Client: The target is a DUF3097 domain-containing protein from Actinomycetes, possibly just one domain of it. Its site is a mostly helical surface that mixes acidic and nonpolar side chains.

Target sequence: MQNAPARVARASRIWVEGTHDAELVEKVWGHDLRVEGIVVEPLHGVDDLAAAIRSFSPTPGRRLGILVDHLIEGTKEQRIVAEALAVPGAAGNVKIVGHPFIDIWQAVKPAKLGLKTWPAVPHGEDWKKGTLRRLGQPHATQEDVANAWKRILSRVDSYTDLDPALLGPVESLIDFLTEPGS

Starting minibinder, 94 residues: MSESEEEKERAKLRKKVEKVADKILKPLIANLKKLKAELAASGSLSEKEKAETFTRAKRQVRKEFMKRLRKHFTDEQATDFGWDIVKEALAKVS

A model of the two together, with the target as the first chain:
């Protein structure tokens, strides 16, 4: 790379599931993201990913990298991804990757929190509040969840504090958005 | 396989990965050190521009290293050991 000037923000975006996802990615990859002009945006529980992609109108110079939770073979997440990639203009301009976790909190190595493992939370229960309850932590309000996340995030200094299963996917999105012609 | 035998096999694999990783990293780190020296000597770049160039270069080393490592090991093996190895190597270039 020659003496490239600082980049203005790209038209391309990384979309993640929620605010905590965005904060984790920005804390760990923030220098890389700012150098490349990549903006990370949370989806905030969007109901129809395909509709969101259509509205975004991806092109070769306006790409989407999307990180989805719990992308496992045979789940409804796979079907949602397939529908999203069928949107006109998405082929070659949208990349969707996943990680195996139910929630992004699980990407932080449990040892960073003094845990052997993350608690198991039954399907259908609010995972974050359910986790905090099983850890004996305040879990009644959204403020409790936010404070817990601040504590968790404070233990993350670099990508080696994260489960490696998250690292490849995030790096691949950055690569996709920084290919020549993006 | 017993827990002790599994730990021995993992340690053996780690050492194999480390040997290959060192060979891949040696030229990449050498080039990164050369770039650092060139940036330090530059009178035409601001400190911000120097830092940004170095950040991009470090990411390119990380990217190239993992790409090369995956030619020698499965994705799982490279993922399990490679990120720690490259982080340590990059930390020594400061």
């Amino acid at each position: 790379m020659q003496n490239a000037p600082a980049r203005v923000a790209r038209a391309s975006r990384i979309w993640v599931e929620g605010t905590h996802d965005a904060e984790l990615v920005e804390k760990v990859w923030g220098h890389d993201l700012r150098v490349e002009g990549i903006v990370v945006e949370p989806l905030h529980g969007v109901d129809d990913l395909a509709a969101a992609i259509r509205s975004f109108s991806p092109t070769p110079g306006r790409r989407l990298g999307i990180l989805v939770d719990h992308l496992i073979e045979g789940t409804k997440e796979q079907r949602i991804v397939a529908e999203a990639l069928a949107v006109p203009g998405a082929a070659g301009n949208v990349k969707i990757v996943g990680h195996p976790f139910i929630d992004i909190w699980q990407a932080v190595k449990p040892a960073k929190l003094g845990l052997k493992t993350w608690p198991a939370v039954p399907h259908g229960e609010d995972w974050k509040k359910g986790t905090l309850r099983r850890l004996g932590q305040p879990h009644a309000t959204q403020e409790d969840v936010a404070n817990a996340w601040k504590r968790i995030l404070s233990r993350v200094d670099s990508y080696t504090d994260l489960d490696p299963a998250l690292l490849g996917p995030v790096e691949s999105l950055i690569d996709f958005l920084t290919e020549p012609g993006s | 396989m017993s827990e002790s035998e599994e730990e021995k096999e993992r340690a053996k694999l780690r050492k194999k990965v480390e040997k290959v990783a060192d060979k891949i990293l040696k030229p990449l780190i050498a080039n990164l050190k050369k770039l650092k020296a060139e940036l330090a000597a530059s009178g035409s770049l601001s400190e911000k521009e120097k830092a940004e160039t170095f950040t991009r270069a470090k990411r390119q080393v990380r990217k190239e290293f993992m790409k090369r490592l995956r030619k020698h090991f499965t994705d799982e093996q490279a993922t399990d050991f490679g990120w720690d190895i490259v982080k340590e190597a990059l930390a020594k270039v400061s």

Consultant: The binder meets that site with its second and third helices. All the structures and binding outcomes here are computed predictions, not measurements.

Client: The first mutant is L28Y, in helix 1, where the binder's Leu28 has no consistent contact with the target. Is it predicted to be less sticky than the start?

Consultant: Yes, far less sticky, with no reliable bound arrangement. Interface contacts don't explain this, though a larger, more polar ring may disturb the binder's own fold.

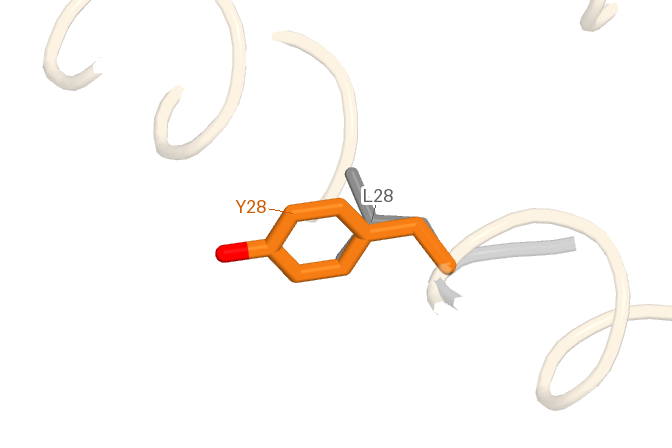
L28Y, with the old side chain gray and the new one orange; target residues, blue elsewhere, are too distant to appear. Here and below, any dashes link polar atoms that lie close in one sampled model; the text follows the consensus of the predictions, so the two can differ.

Client: The binder's Lys63, in helix 2, rests against target Asp175 and forms a salt bridge with it. Briefly, how does K63R change predicted binding?

Consultant: It erodes it severely, leaving the binder's placement uncertain. The charge is unchanged, so arginine's broader tip may fit poorly here.

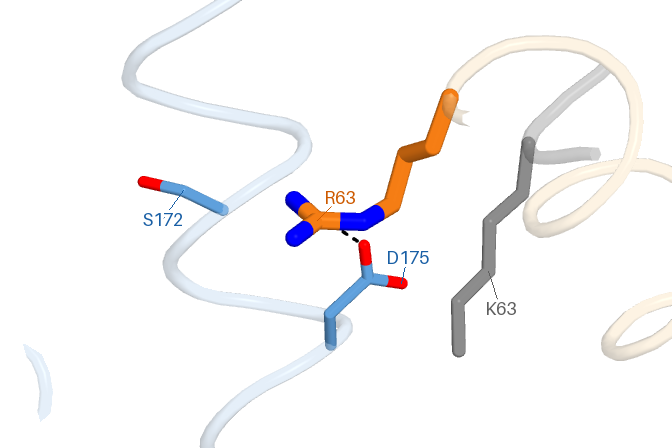
K63R beside target Ser172 and Asp175.

Client: The binder's Arg56, in helix 2, pairs with target Glu36, touches Val35 and hydrogen-bonds to that valine's backbone. True or false: R56E is expected to outperform the running best.

Consultant: False, it is expected to underperform badly, and no convincing complex emerges. Glutamate cannot donate that hydrogen bond and probably repels Glu36.

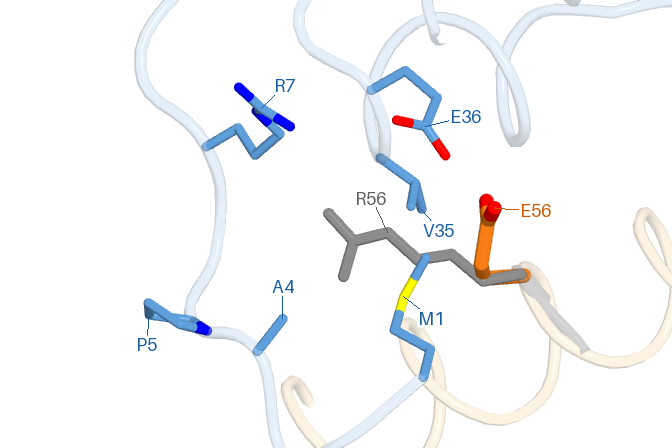
R56E overlaid on the earlier design's pose, with target residues including Arg7, Val35 and Glu36.

Client: Also in helix 2, Arg59 forms salt bridges with target Glu171 and Asp175, hydrogen-bonds to Glu171's backbone, and touches Asp32 and Ile174. Is R59F a stronger or weaker predicted binder than the running best?

Consultant: Much weaker, without a well-defined docking position. An uncharged ring likely leaves this acidic cluster short of a partner.

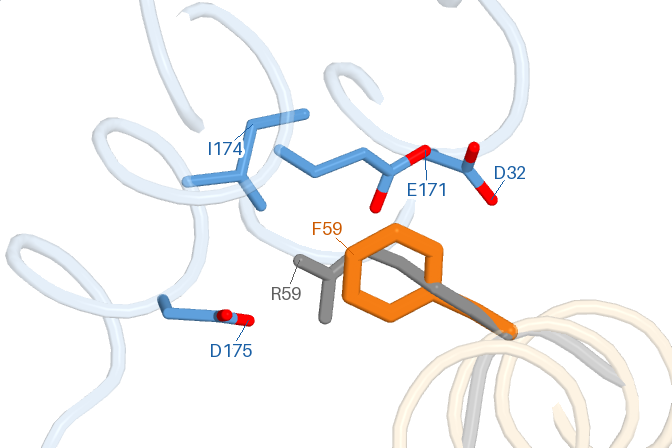
R59F overlaid on the earlier design's pose, with target Asp32, Glu171, Ile174 and Asp175.

Client: R59V puts a small side chain in place of that same salt-bridging arginine. Is its modelled binding worse than the running best's?

Consultant: Yes, far worse, and its contacts cannot be assigned reliably. Large and small nonpolar replacements both lose, suggesting that the position needs arginine's charge and reach.

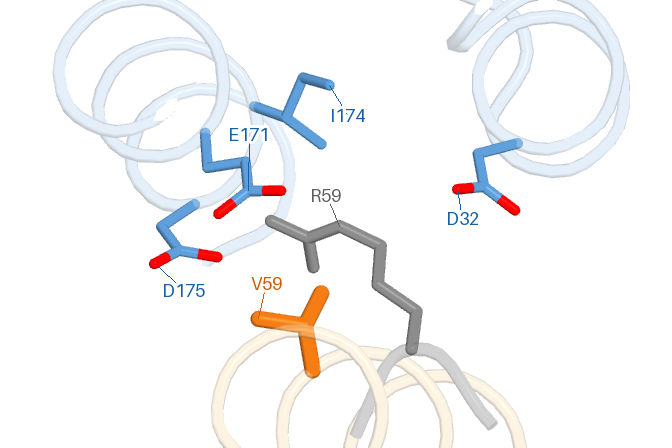
R59V among target Asp32, Glu171, Ile174 and Asp175.

Client: In helix 3, the binder's Thr79 lies against target Pro164. Would T79Q be expected to bind less well than the running best?

Consultant: No, better binding is expected, and this mutant becomes the running best. Gln79 touches the same proline, so the contacts don't explain the gain. Glutamine generally suits a helix better than threonine does, which may contribute.

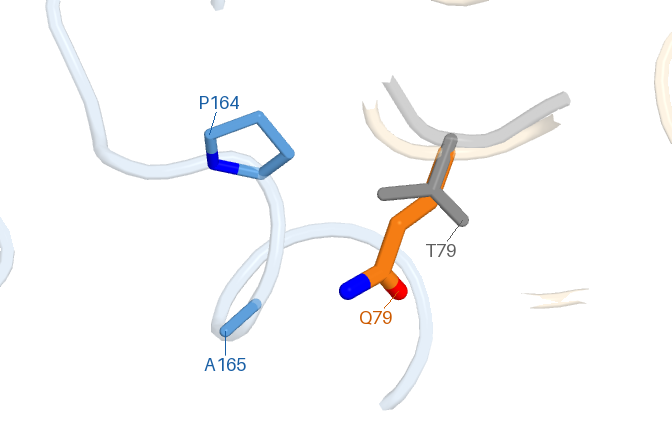
T79Q near target Pro164 and Ala165.

Client: With T79Q carried forward, binder Arg56 still holds target Val35 and Glu36, but also sits near the target's positive Arg7. Does R56A make the binder less sticky in the prediction?

Consultant: Yes, far less sticky, with no settled position on the target. Any relief from repulsion by Arg7 seems outweighed by losing the salt bridge and backbone hydrogen bond, which glutamate cannot supply either.

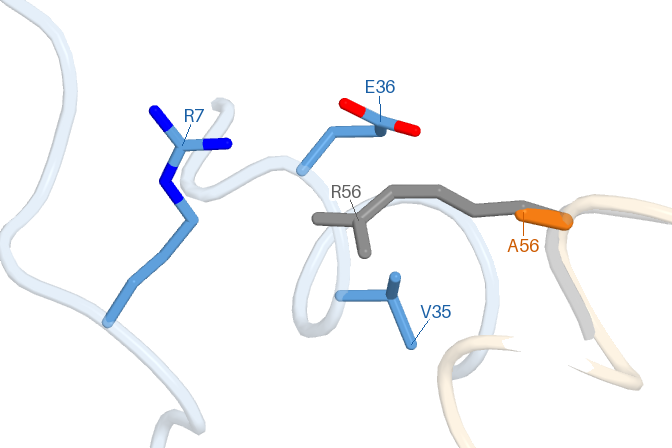
R56A overlaid on the earlier design's pose, with target Arg7, Val35 and Glu36.

Client: The binder's Thr55, in helix 2, nestles against target His31 and Val35. What does T55R do to computed binding?

Consultant: It erodes it sharply, and the complex is too uncertain to describe. Arginine may be hard to accommodate where compact threonine fits.

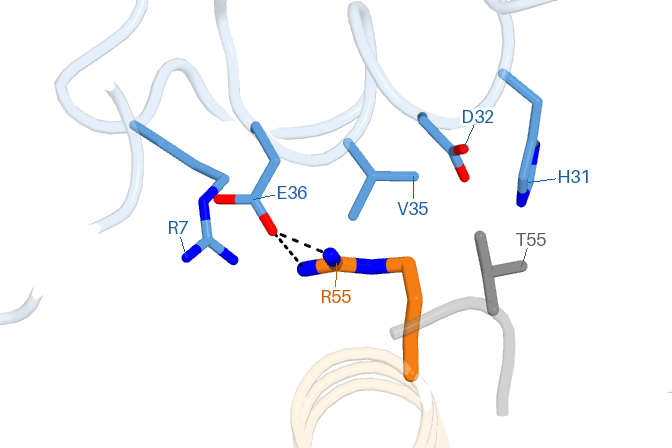
T55R with target Arg7, His31, Asp32, Val35 and Glu36.

Client: T55I changes that same threonine beside target His31 and Val35. True or false: it is predicted to beat the running best.

Consultant: False, it is predicted to fall far behind, again without a dependable placement. Isoleucine keeps threonine's branching but adds bulk and loses the hydroxyl, and either change could matter.

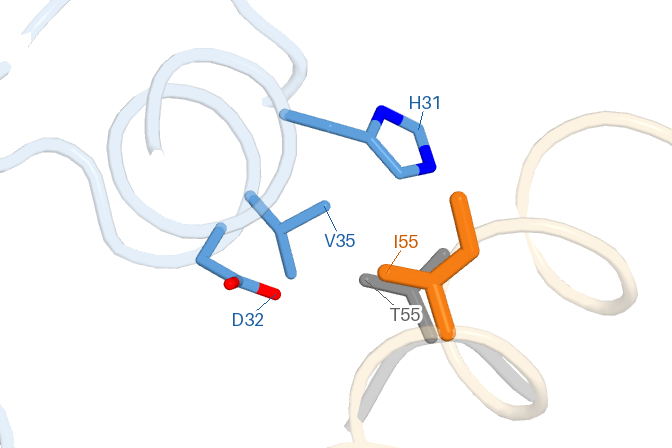
T55I overlaid on the earlier design's pose, with target His31, Asp32 and Val35.

Client: The binder's Ala51, in helix 2, makes no lasting contact with the target. Is A51D modelled as stronger or weaker than the running best?

Consultant: Stronger, so A51D joins T79Q in the running best. Asp51 hydrogen-bonds to target His31, and binder Arg56 now also presses against target Glu36. The carboxylate probably extends the interface by reaching a partner that alanine cannot.

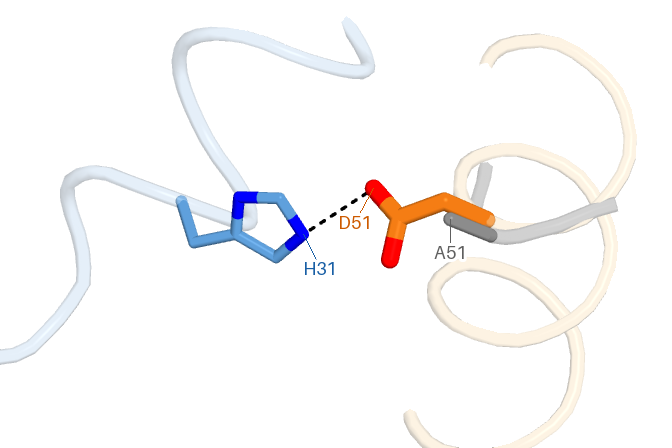
A51D beside target His31.

Client: Next along helix 2, Glu52 leans on target Val35. Is E52K predicted to be worse at binding than the running best?

Consultant: Yes, worse. Lys52 still touches Val35, but binder Arg56 loses both its packing and its backbone hydrogen bond with that valine. A positive charge one helical turn away may nudge the arginine out of place.

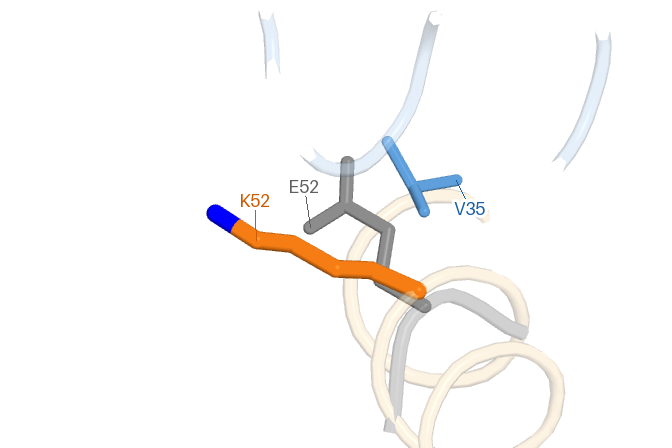
E52K beside target Val35.

Client: The binder's Lys87, in helix 3, hydrogen-bonds to target Ser158 and Thr160 and lies against Tyr159 and Thr160. Would K87F be expected to bind less well than the running best?

Consultant: No, far better binding is predicted, and K87F is carried into the running best. Phe87 gives up the hydrogen bonds and settles against target Tyr159, Leu167 and Glu171. Its ring likely covers this partly nonpolar patch better than lysine does.

Other binder residues adjust too. Arg59 trades packing for a salt bridge with target Asp32. Arg62 and Trp83 both leave target Tyr159, gaining packing against Glu171 and Gly168 respectively.

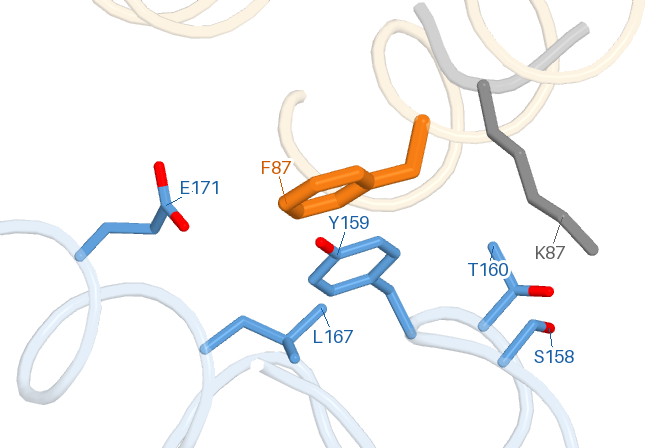
K87F with target Ser158, Tyr159, Thr160, Leu167 and Glu171.

Client: Binder Thr55 now hydrogen-bonds to target His31 and touches His31, Asp32 and Val35. With T55E, is the binder expected to become less sticky?

Consultant: No, about equally sticky, so threonine stays. Glu55 still touches His31 and Val35, but lacks the hydrogen bond and sits near the like-charged Asp32. Size alone therefore may not explain the arginine and isoleucine results. Those mutants lack A51D and K87F, however, and the present interface may simply be more forgiving.

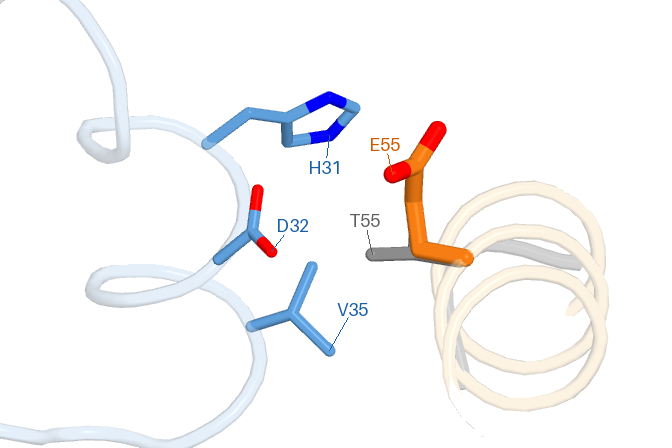
T55E with target His31, Asp32 and Val35.

Client: The binder's Glu88, in helix 3, only grazes target Thr160. Briefly, how does E88N affect predicted binding?

Consultant: It leaves it about as is, and the edit is not kept. Asn88 brushes Thr160 just as lightly, suggesting that the charge here matters little.

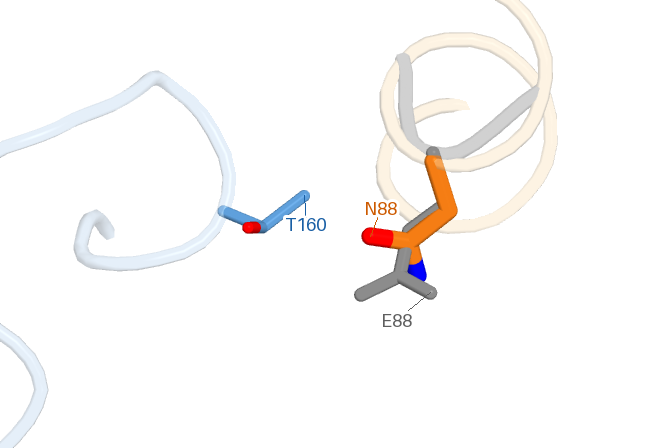
E88N near target Thr160.

Client: In the same helix, Asp84 forms a salt bridge with target Lys109 and rests on Thr160. True or false: D84N would outperform the running best in computed binding.

Consultant: False, the two would roughly tie, and aspartate stays. Asn84 makes only glancing contact with target Lys109, Thr160, Leu162, Pro164 and Leu167. The salt bridge apparently adds little, as is common for charge pairs that compete with water.

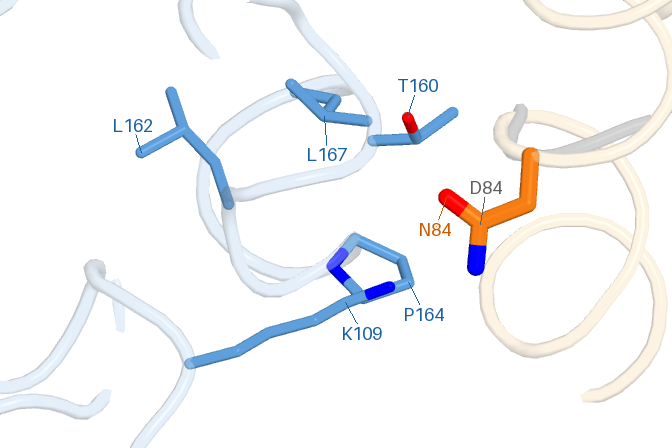
D84N with target Lys109, Thr160, Leu162, Pro164 and Leu167.

Client: E88Y puts an aromatic ring where binder Glu88 skims target Thr160. Is this mutant predicted to be stronger or weaker than the running best?

Consultant: Neither, it is about on par and is not carried forward. Tyr88 also hardly reaches Thr160, so the position is probably too peripheral for a ring to help.

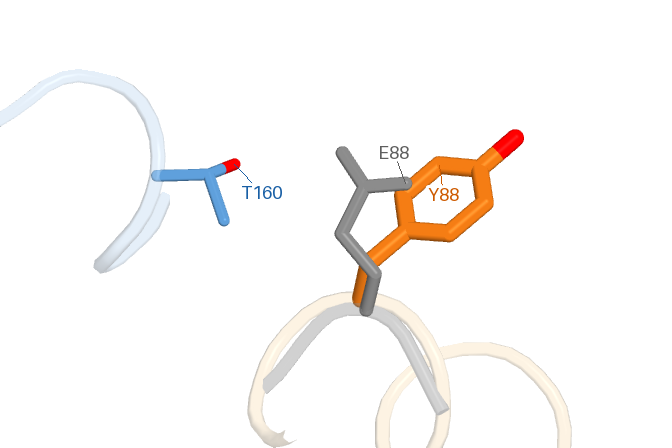
E88Y near target Thr160.

Client: F87R replaces the binder's ring that lies against target Tyr159, Leu167 and Glu171. Is its expected binding worse than the running best's?

Consultant: Yes, far worse. Arg87 still touches Tyr159 and Leu167 but not Glu171, and binder Arg59 loses its salt bridge with target Asp32. Lysine and arginine both trail phenylalanine, so this patch seems to prefer a nonpolar ring to a flexible, positive chain.

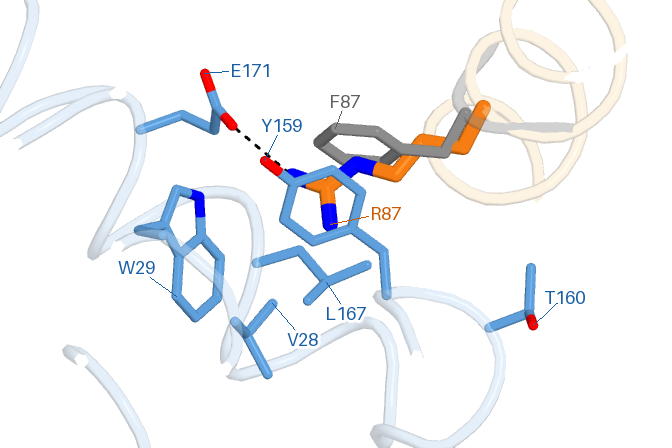
F87R with target Val28, Trp29, Tyr159, Thr160, Leu167 and Glu171.

Client: Which design ranks best overall?

Consultant: The one combining A51D, T79Q and K87F. It is predicted to bind far better than the start, with a confidently modelled interface.

Its sequence: MSESEEEKERAKLRKKVEKVADKILKPLIANLKKLKAELAASGSLSEKEKDETFTRAKRQVRKEFMKRLRKHFTDEQAQDFGWDIVFEALAKVS

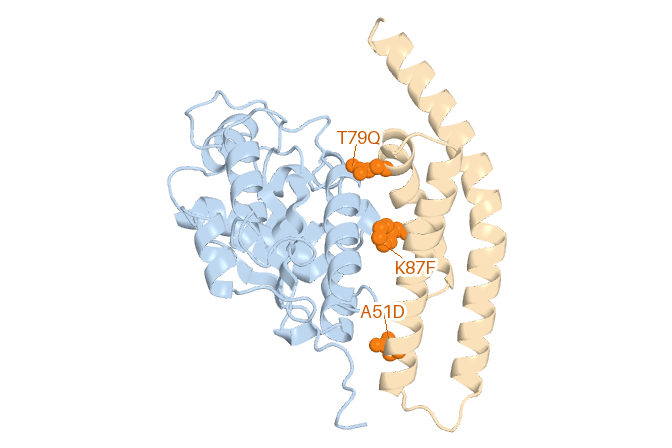
The whole final complex, with the target pale blue, the binder pale orange, and the side chains changed by A51D, T79Q and K87F as orange spheres.

Client: What does this target want from a binder?

Consultant: The predictions favor long, positive side chains on helix 2 facing the target's acids. Binder Arg56 pairs with Glu36, Arg59 with Asp32, Glu171 and Asp175, and Arg62, which no mutant tests, with Asp32 and Glu171. Beside them, the binder's Asp51 and Thr55 offer polar partners to target His31.

On helix 3, they favor aromatic packing, with Phe87 against target Tyr159 and Leu167 and the unedited Trp83 alongside. Glutamine is preferred to threonine at binder position 79, although it has no steady target contact in the final complex. Positions 84 and 88 tolerate the replacements tried, without benefit.

The predictions argue against removing the binder's Arg56 or Arg59, placing positive charge at 52 or 87, or putting tyrosine at 28. Arginine and isoleucine at 55 also fare badly in the design where they are tried. Even arginine for Lys63 is disfavored, so each positive charge seems to need the right shape and position, however acidic the site.